# Side-chain swaps in an antibody Fv against the Stress responsive A/B Barrel Domain

The target was the Stress responsive A/B Barrel Domain: MIKHIVMWTLKEKAEGASKKENIAKMKAMLESLEDKIEEIKAFEVGVNYNDSKAAHDLLLYSEFEDKDALARYQVHPDHVKVAEFVRAVTEDRAVVDYQL

The starting Fv, with its heavy chain (HC) and light chain (LC) each numbered sequentially, was: VH: EVQLVQSGAEVKKPGSSVKVSCKASGGILIYYPISWVRQAPGQGLEWMGGIFLLLDDTNYAQKFQGRVTITADESTSTAYMELSSLRSEDTAVYYCARLFLTPSDKKGSWGQGTLVTVSS VL: NFMLTQPHSVSESPGKTVTISCTRSSGSIEKHKIYWYQQRPGSAPTTVIYRDDERASGVPDRFSGSIDSSSNSASLTISGLKTEDEADYYCQSRDFSLDALVFGGGTKLTVL

None of these antibodies was made or assayed; their structures and binding effects were all computed.

## Tyrosine in place of HC Leu54

With tyrosine in place of HC Leu54, the variant was predicted to bind the target less well than the starting design. Leucine had rested against target Lys25 and Met29. Tyrosine kept Met29 but traded Lys25 for Phe85, and neighbouring HC Leu55 lost its own contact with Met29. Despite new contacts elsewhere, the larger ring probably disturbed a close hydrophobic fit. Leucine stayed.

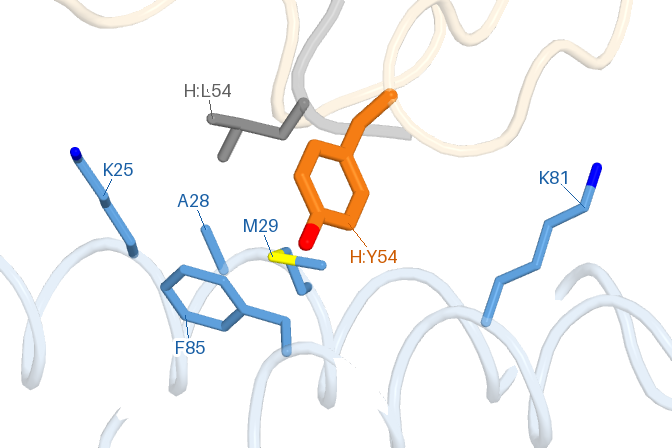
Tyrosine (orange) in place of HC Leu54 (gray), with target Lys25, Met29 and Phe85 (blue). Dashes in these pictures mark polar contacts in a single prediction; the text follows the consensus of the predictions, so the two can differ.

## Tyrosine in place of LC Lys31, glutamate in place of LC Phe96

Tyrosine in place of LC Lys31 and glutamate in place of LC Phe96 gave a far worse predicted binder, with no reliable pose. The lysine had only grazed target Lys41, whereas the phenylalanine had covered target Asp35 through Glu38. Repulsion between glutamate and that acidic stretch was plausible, although the swaps were not separated. Both were dropped.

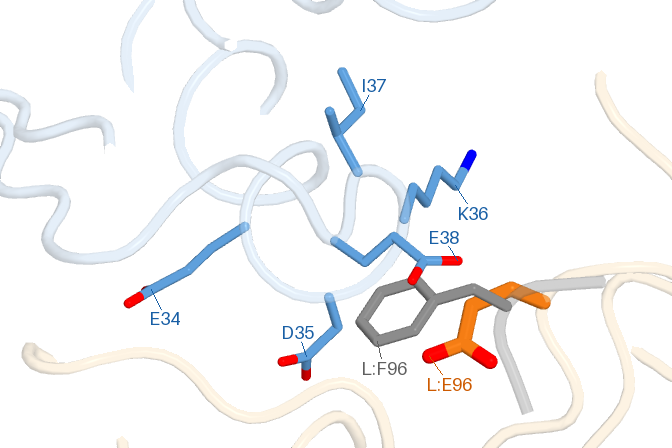
Glutamate in place of LC Phe96, with target Glu34 through Glu38.

## Tyrosine in place of LC His32

Tyrosine in place of LC His32 was computed to be neutral for binding. Both side chains hydrogen-bonded to target Glu38, and tyrosine also lay against it. Either polar ring apparently served, and histidine remained.

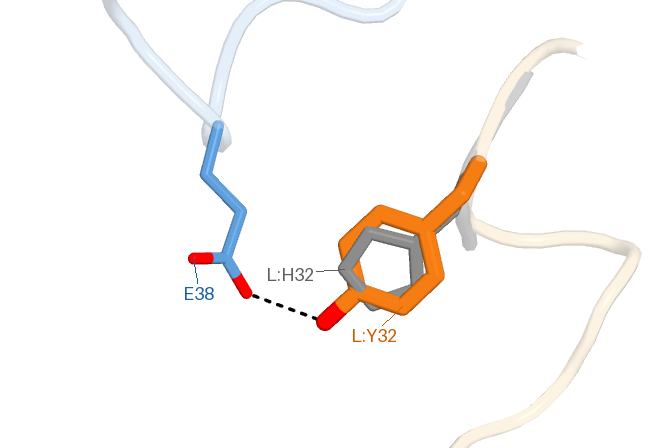
Tyrosine in place of LC His32, with target Glu38.

## Arginine in place of LC Phe96

Against the running best, arginine in place of LC Phe96 tied on predicted affinity. It exchanged the ring's broad coverage for a hydrogen bond to the target's Asp35 backbone and a salt bridge to Glu38, against which it still packed. Other polar contacts appeared, but LC Asp99 lost its salt bridge to target Lys36. Gains and losses seemed to cancel, and the swap was not kept.

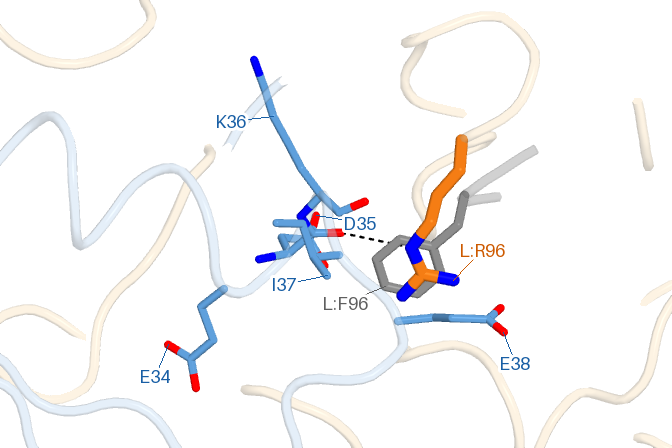
Arginine in place of LC Phe96, with target Asp35, Lys36 and Glu38.

## Glutamate in place of HC Tyr32

By the model's reckoning, glutamate in place of HC Tyr32 made a weaker binder than the running best. Neither residue touched the target consistently, so contacts did not explain the loss, though nearby target Glu31 might have repelled the new charge. The starting design stood.

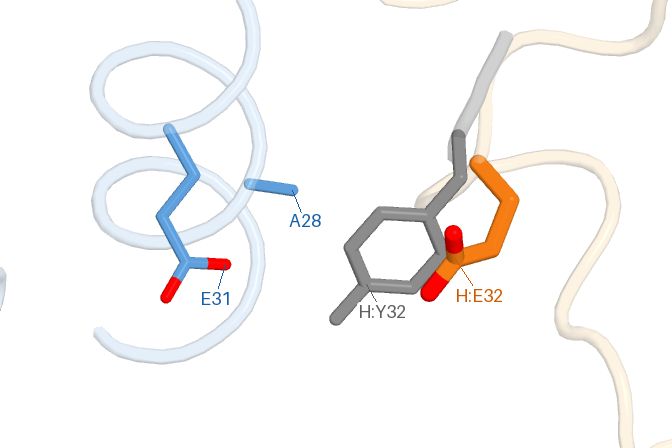
Glutamate in place of HC Tyr32, with target Ala28 and Glu31.

## Leucine in place of HC Tyr32, threonine in place of HC Pro33

With leucine in place of HC Tyr32 and threonine in place of HC Pro33, the variant was predicted to bind better and became the running best. Neither position made lasting target contact before or after. Elsewhere, LC Arg94 switched from a backbone hydrogen bond to a salt bridge with target Asp35 and no longer crowded the like-charged target Lys36. The benefit may have come indirectly through loop shape, and neither swap could be credited alone.

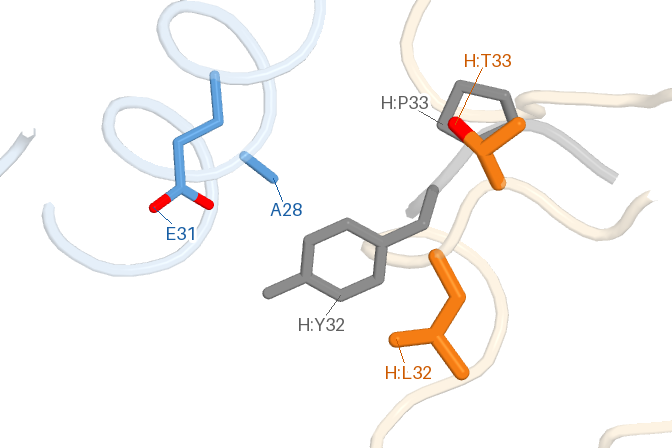
Leucine and threonine in place of HC Tyr32 and Pro33, with target Ala28 and Glu31.

## Glutamate in place of HC Tyr31

With glutamate in place of HC Tyr31, the modelled interface bound no differently. Tyrosine had lain along a target helix at Ala24, Lys25 and Ala28; glutamate kept only the alanines. Attraction to Lys25 might have offset the lost packing, although no salt bridge appeared. Tyrosine was retained.

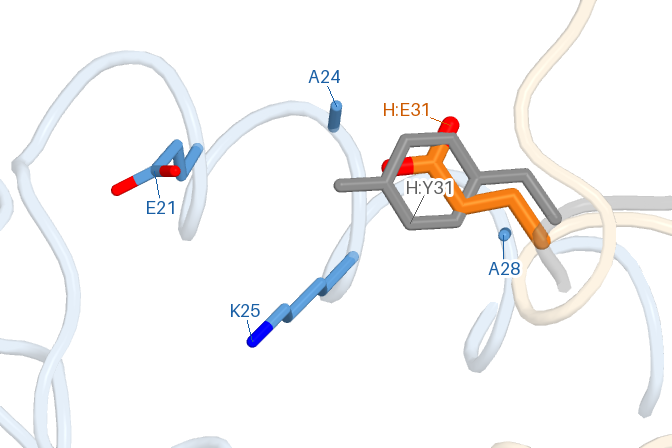
Glutamate in place of HC Tyr31, with target Ala24, Lys25 and Ala28.

## Tyrosine in place of HC Leu55, arginine in place of HC Asp57

Tyrosine in place of HC Leu55 and arginine in place of HC Asp57 produced a much worse predicted binder, which could not be placed on the target with confidence. Leucine had nestled against target Met29, Lys81 and Val82, while aspartate had paired with target Lys36. Excess bulk, a positive charge facing that lysine, or both could have been responsible. The pair was discarded.

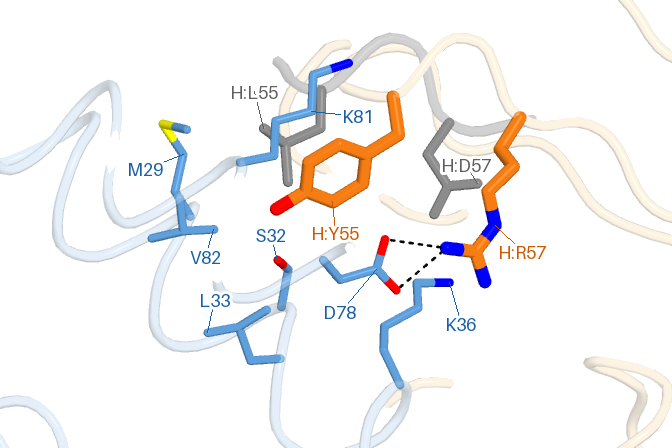
Tyrosine and arginine in place of HC Leu55 and Asp57, with target Met29, Lys36, Lys81 and Val82.

## Proline in place of HC Phe100, methionine in place of LC Phe96

For proline in place of HC Phe100 and methionine in place of LC Phe96, the predicted verdict on binding was neutral. Both positions lost contact with target Asp35, and methionine retained only Lys36 and Glu38. LC His32 also lost its hydrogen bond to Glu38. In possible compensation, HC Leu101 reached target Asp35, while HC Pro103 and Ser104 engaged target Glu31. Neither swap was adopted.

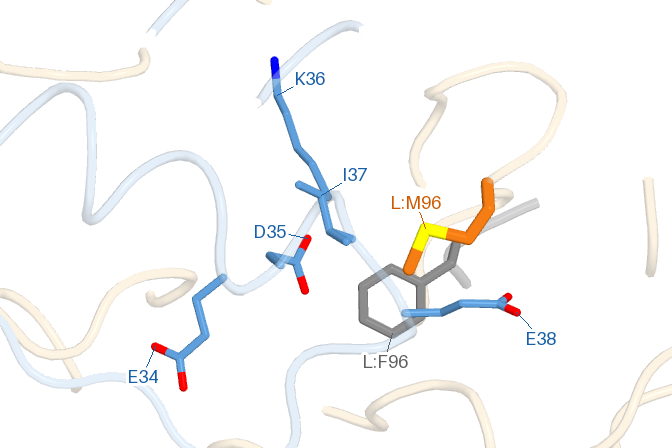
Methionine in place of LC Phe96, with target Asp35, Lys36 and Glu38.

## Glutamine in place of HC Leu53

Against the running best, glutamine in place of HC Leu53 won on predicted affinity and was carried forward. Neither side chain held a contact with the target, leaving the gain unexplained. A polar residue may simply have suited this spot in CDR-H2, between the contacting HC Phe52 and Leu54.

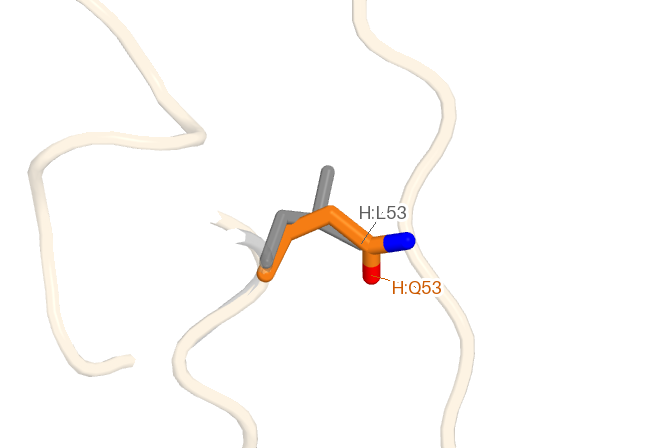
Glutamine in place of HC Leu53, with no target residue near enough to show.

## Histidine in place of LC Phe96

The model rated histidine in place of LC Phe96 a stronger binder, making this variant the running best. Histidine still packed against target Lys36 and Glu38, left Ile37, and replaced packing on Asp35 with a hydrogen bond to its backbone. Among other shifts, HC Ser104 gained hydrogen bonds to target Lys27 and Glu31, while LC Arg51 lost one to the target's Lys41 backbone. Arginine at LC position 96 had made the same Asp35 bond without benefit, so histidine's advantage perhaps lay in supplying it from a compact ring that preserved contact with Lys36.

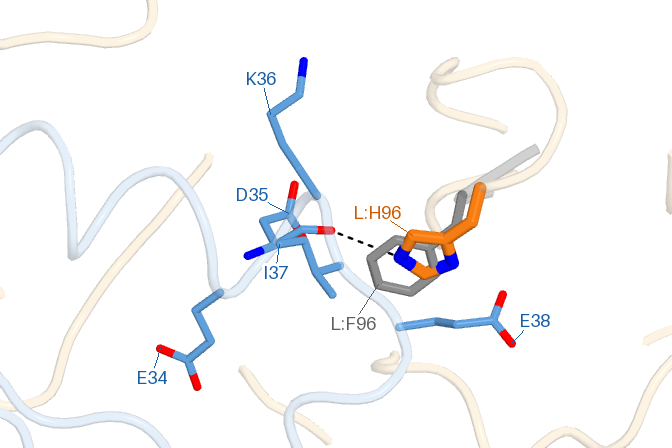
Histidine in place of LC Phe96, with target Asp35, Lys36, Ile37 and Glu38.

## Tyrosine in place of LC Asp99

For tyrosine in place of LC Asp99, the computed comparison with the running best was negative for binding. A salt bridge to target Lys36 became simple packing, and LC Arg94 lost its salt bridge to target Asp35. The ring apparently could not replace a complementary charge, so aspartate stayed.

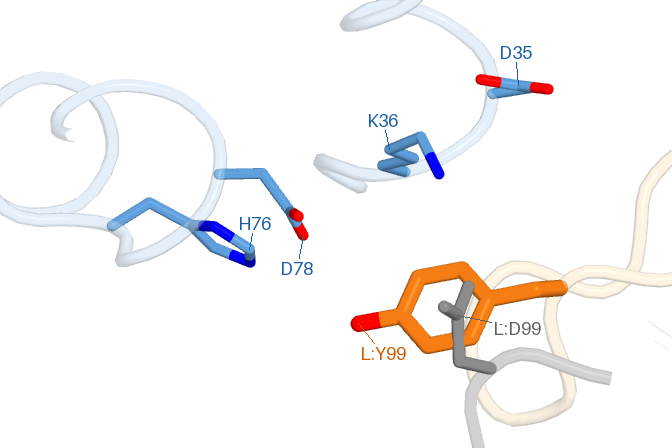
Tyrosine in place of LC Asp99, with target Asp35 and Lys36.

## Isoleucine in place of HC Leu54, arginine in place of HC Thr102

With isoleucine in place of HC Leu54 and arginine in place of HC Thr102, the interface was predicted to bind worse. Isoleucine preserved the contacts with target Lys25 and Met29. Arginine added a salt bridge to target Glu31, but HC Ser104 lost its hydrogen bond to that residue. Either competition for Glu31 or isoleucine's different branching might have been costly. Both swaps were set aside.

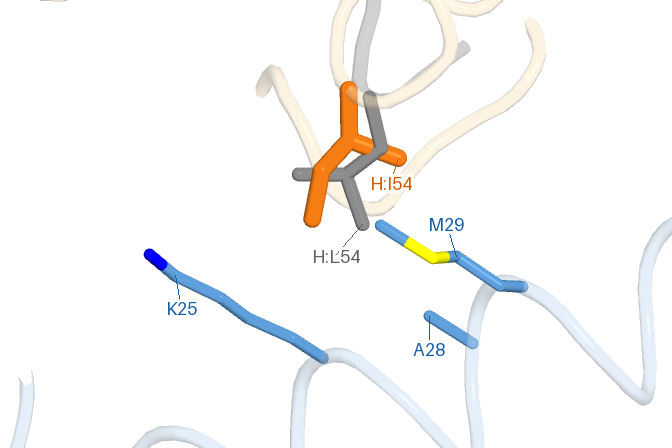
Isoleucine in place of HC Leu54, with target Lys25, Ala28 and Met29.

## Isoleucine in place of HC Pro103, glutamine in place of LC Tyr35

Isoleucine in place of HC Pro103 and glutamine in place of LC Tyr35 brought no real change in predicted binding. The original residues had only brushed target Phe43 and Asp35, respectively. Isoleucine reached target Glu44, while glutamine found no regular partner. Both positions seemed peripheral, and the running best stood.

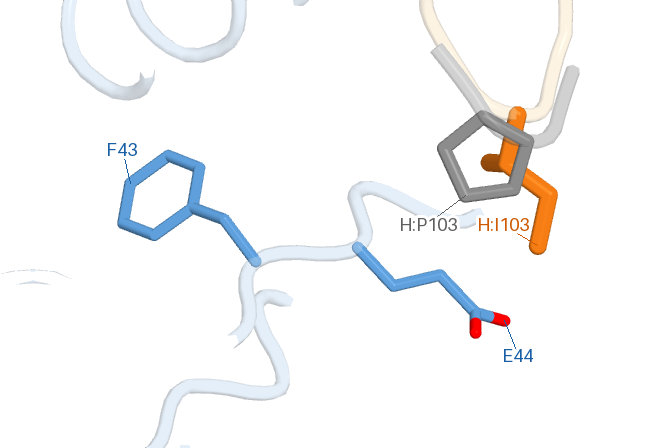
Isoleucine in place of HC Pro103, with target Phe43 and Glu44.

## Glutamate in place of HC Asp57, tryptophan in place of LC Lys33

Together, glutamate in place of HC Asp57 and tryptophan in place of LC Lys33 were computed to be strongly destabilizing for binding. Glutamate kept the salt bridge to target Lys36 and added one to Lys81. Tryptophan, however, only skimmed target Lys41, forfeiting lysine's packing on target Glu34 and its hydrogen bond to the Ile40 backbone. LC Arg94 and Asp99 also lost their salt bridges. Disruption of this polar network was the likely cause, though neither swap was tried alone. Neither was kept.

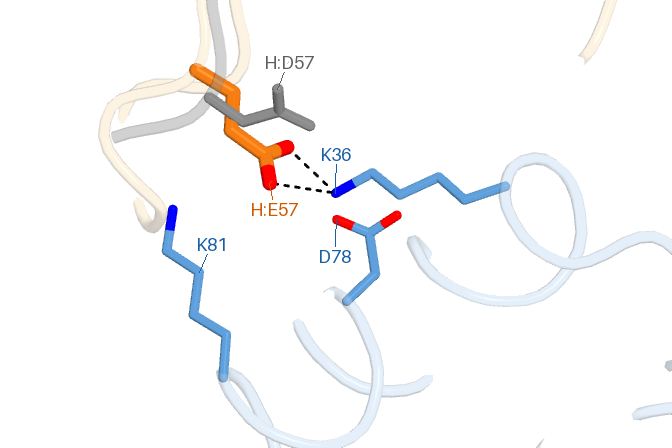
Glutamate in place of HC Asp57, with target Lys36, Asp78 and Lys81.

## Aspartate in place of HC Leu54, phenylalanine in place of LC Leu101

Against the running best, aspartate in place of HC Leu54 with phenylalanine in place of LC Leu101 lost heavily on predicted affinity, and no dependable pose emerged. HC Leu54 had covered target Lys25 and Met29, whereas LC Leu101 had scarcely reached target Asp35. Burying a charge against methionine was a plausible penalty, but the bulkier LC residue could also have contributed. Both leucines remained.

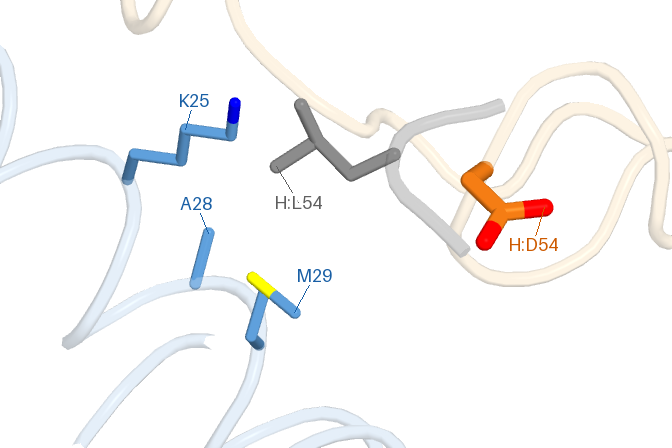
Aspartate in place of HC Leu54, with target Lys25, Ala28 and Met29.

## Lysine in place of HC Tyr31

By the model's estimate, lysine in place of HC Tyr31 gave a weaker binder than the running best. Like glutamate earlier, it kept target Ala24 and Ala28 but lost Lys25; this time HC Phe52 also slipped off Ala28. Because glutamate had been tolerated, a positive charge near Lys25 was a likelier cause than removal of the ring alone. Tyrosine stayed.

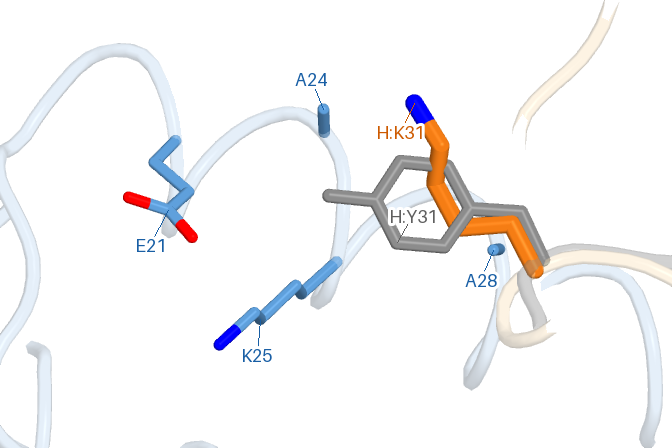
Lysine in place of HC Tyr31, with target Ala24, Lys25 and Ala28.

## Glycine in place of HC Pro103

Glycine in place of HC Pro103 left computed binding essentially flat. Proline's glancing contact with target Phe43 disappeared, suggesting that it had contributed little. The swap was not retained.

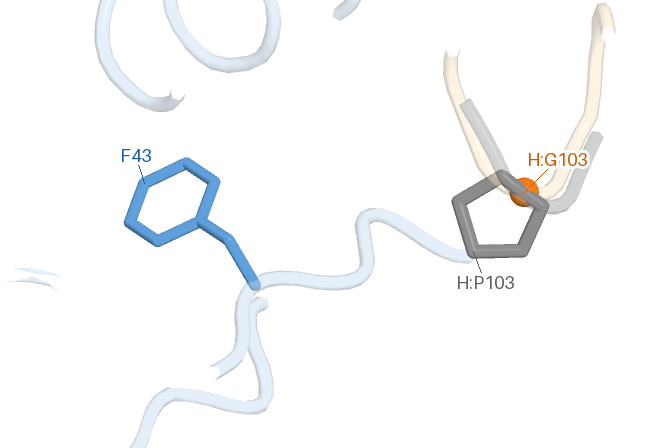
Glycine in place of HC Pro103, with target Phe43.

## The final design

The overall best design carried leucine in place of HC Tyr32, threonine in place of HC Pro33, glutamine in place of HC Leu53 and histidine in place of LC Phe96. It was predicted to bind far better than the start, through a confidently modelled interface.

Its sequence was: VH: EVQLVQSGAEVKKPGSSVKVSCKASGGILIYLTISWVRQAPGQGLEWMGGIFQLLDDTNYAQKFQGRVTITADESTSTAYMELSSLRSEDTAVYYCARLFLTPSDKKGSWGQGTLVTVSS VL: NFMLTQPHSVSESPGKTVTISCTRSSGSIEKHKIYWYQQRPGSAPTTVIYRDDERASGVPDRFSGSIDSSSNSASLTISGLKTEDEADYYCQSRDHSLDALVFGGGTKLTVL

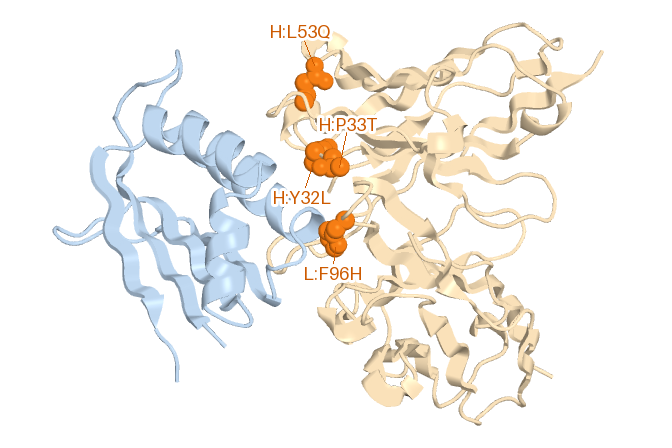
The final complex, with the target pale blue, the binder pale orange and the changed side chains as orange spheres.

## What this target wanted from a binder

The predictions favored hydrophobic packing on the target's helices. HC Tyr31 and Phe52 lay around target Ala28, while HC Leu54 and Leu55 gathered at target Met29. Every variant replacing either leucine fared worse, although only tyrosine at HC position 54 was tried alone.

They also favored polar and charged partners for target Glu34 through Glu38: basic LC Lys33 and Arg51 at Glu34, LC Arg94 at Asp35, and acidic HC Asp57 and LC Asp99 at Lys36. At LC position 96, a compact ring able to hydrogen-bond did best. The other retained swaps made no lasting target contact, so residues beside the interface also deserved attention.

The predictions argued against a large ring at HC position 54, a positive charge at HC position 31, an acid at HC position 32 and loss of the acid at LC position 99. Less certainly, paired swaps warned against acids at HC position 54 or LC position 96, arginine at HC position 57, and large rings at HC position 55 or LC position 33. An added salt bridge did not ensure better predicted binding when existing polar contacts were lost along the way.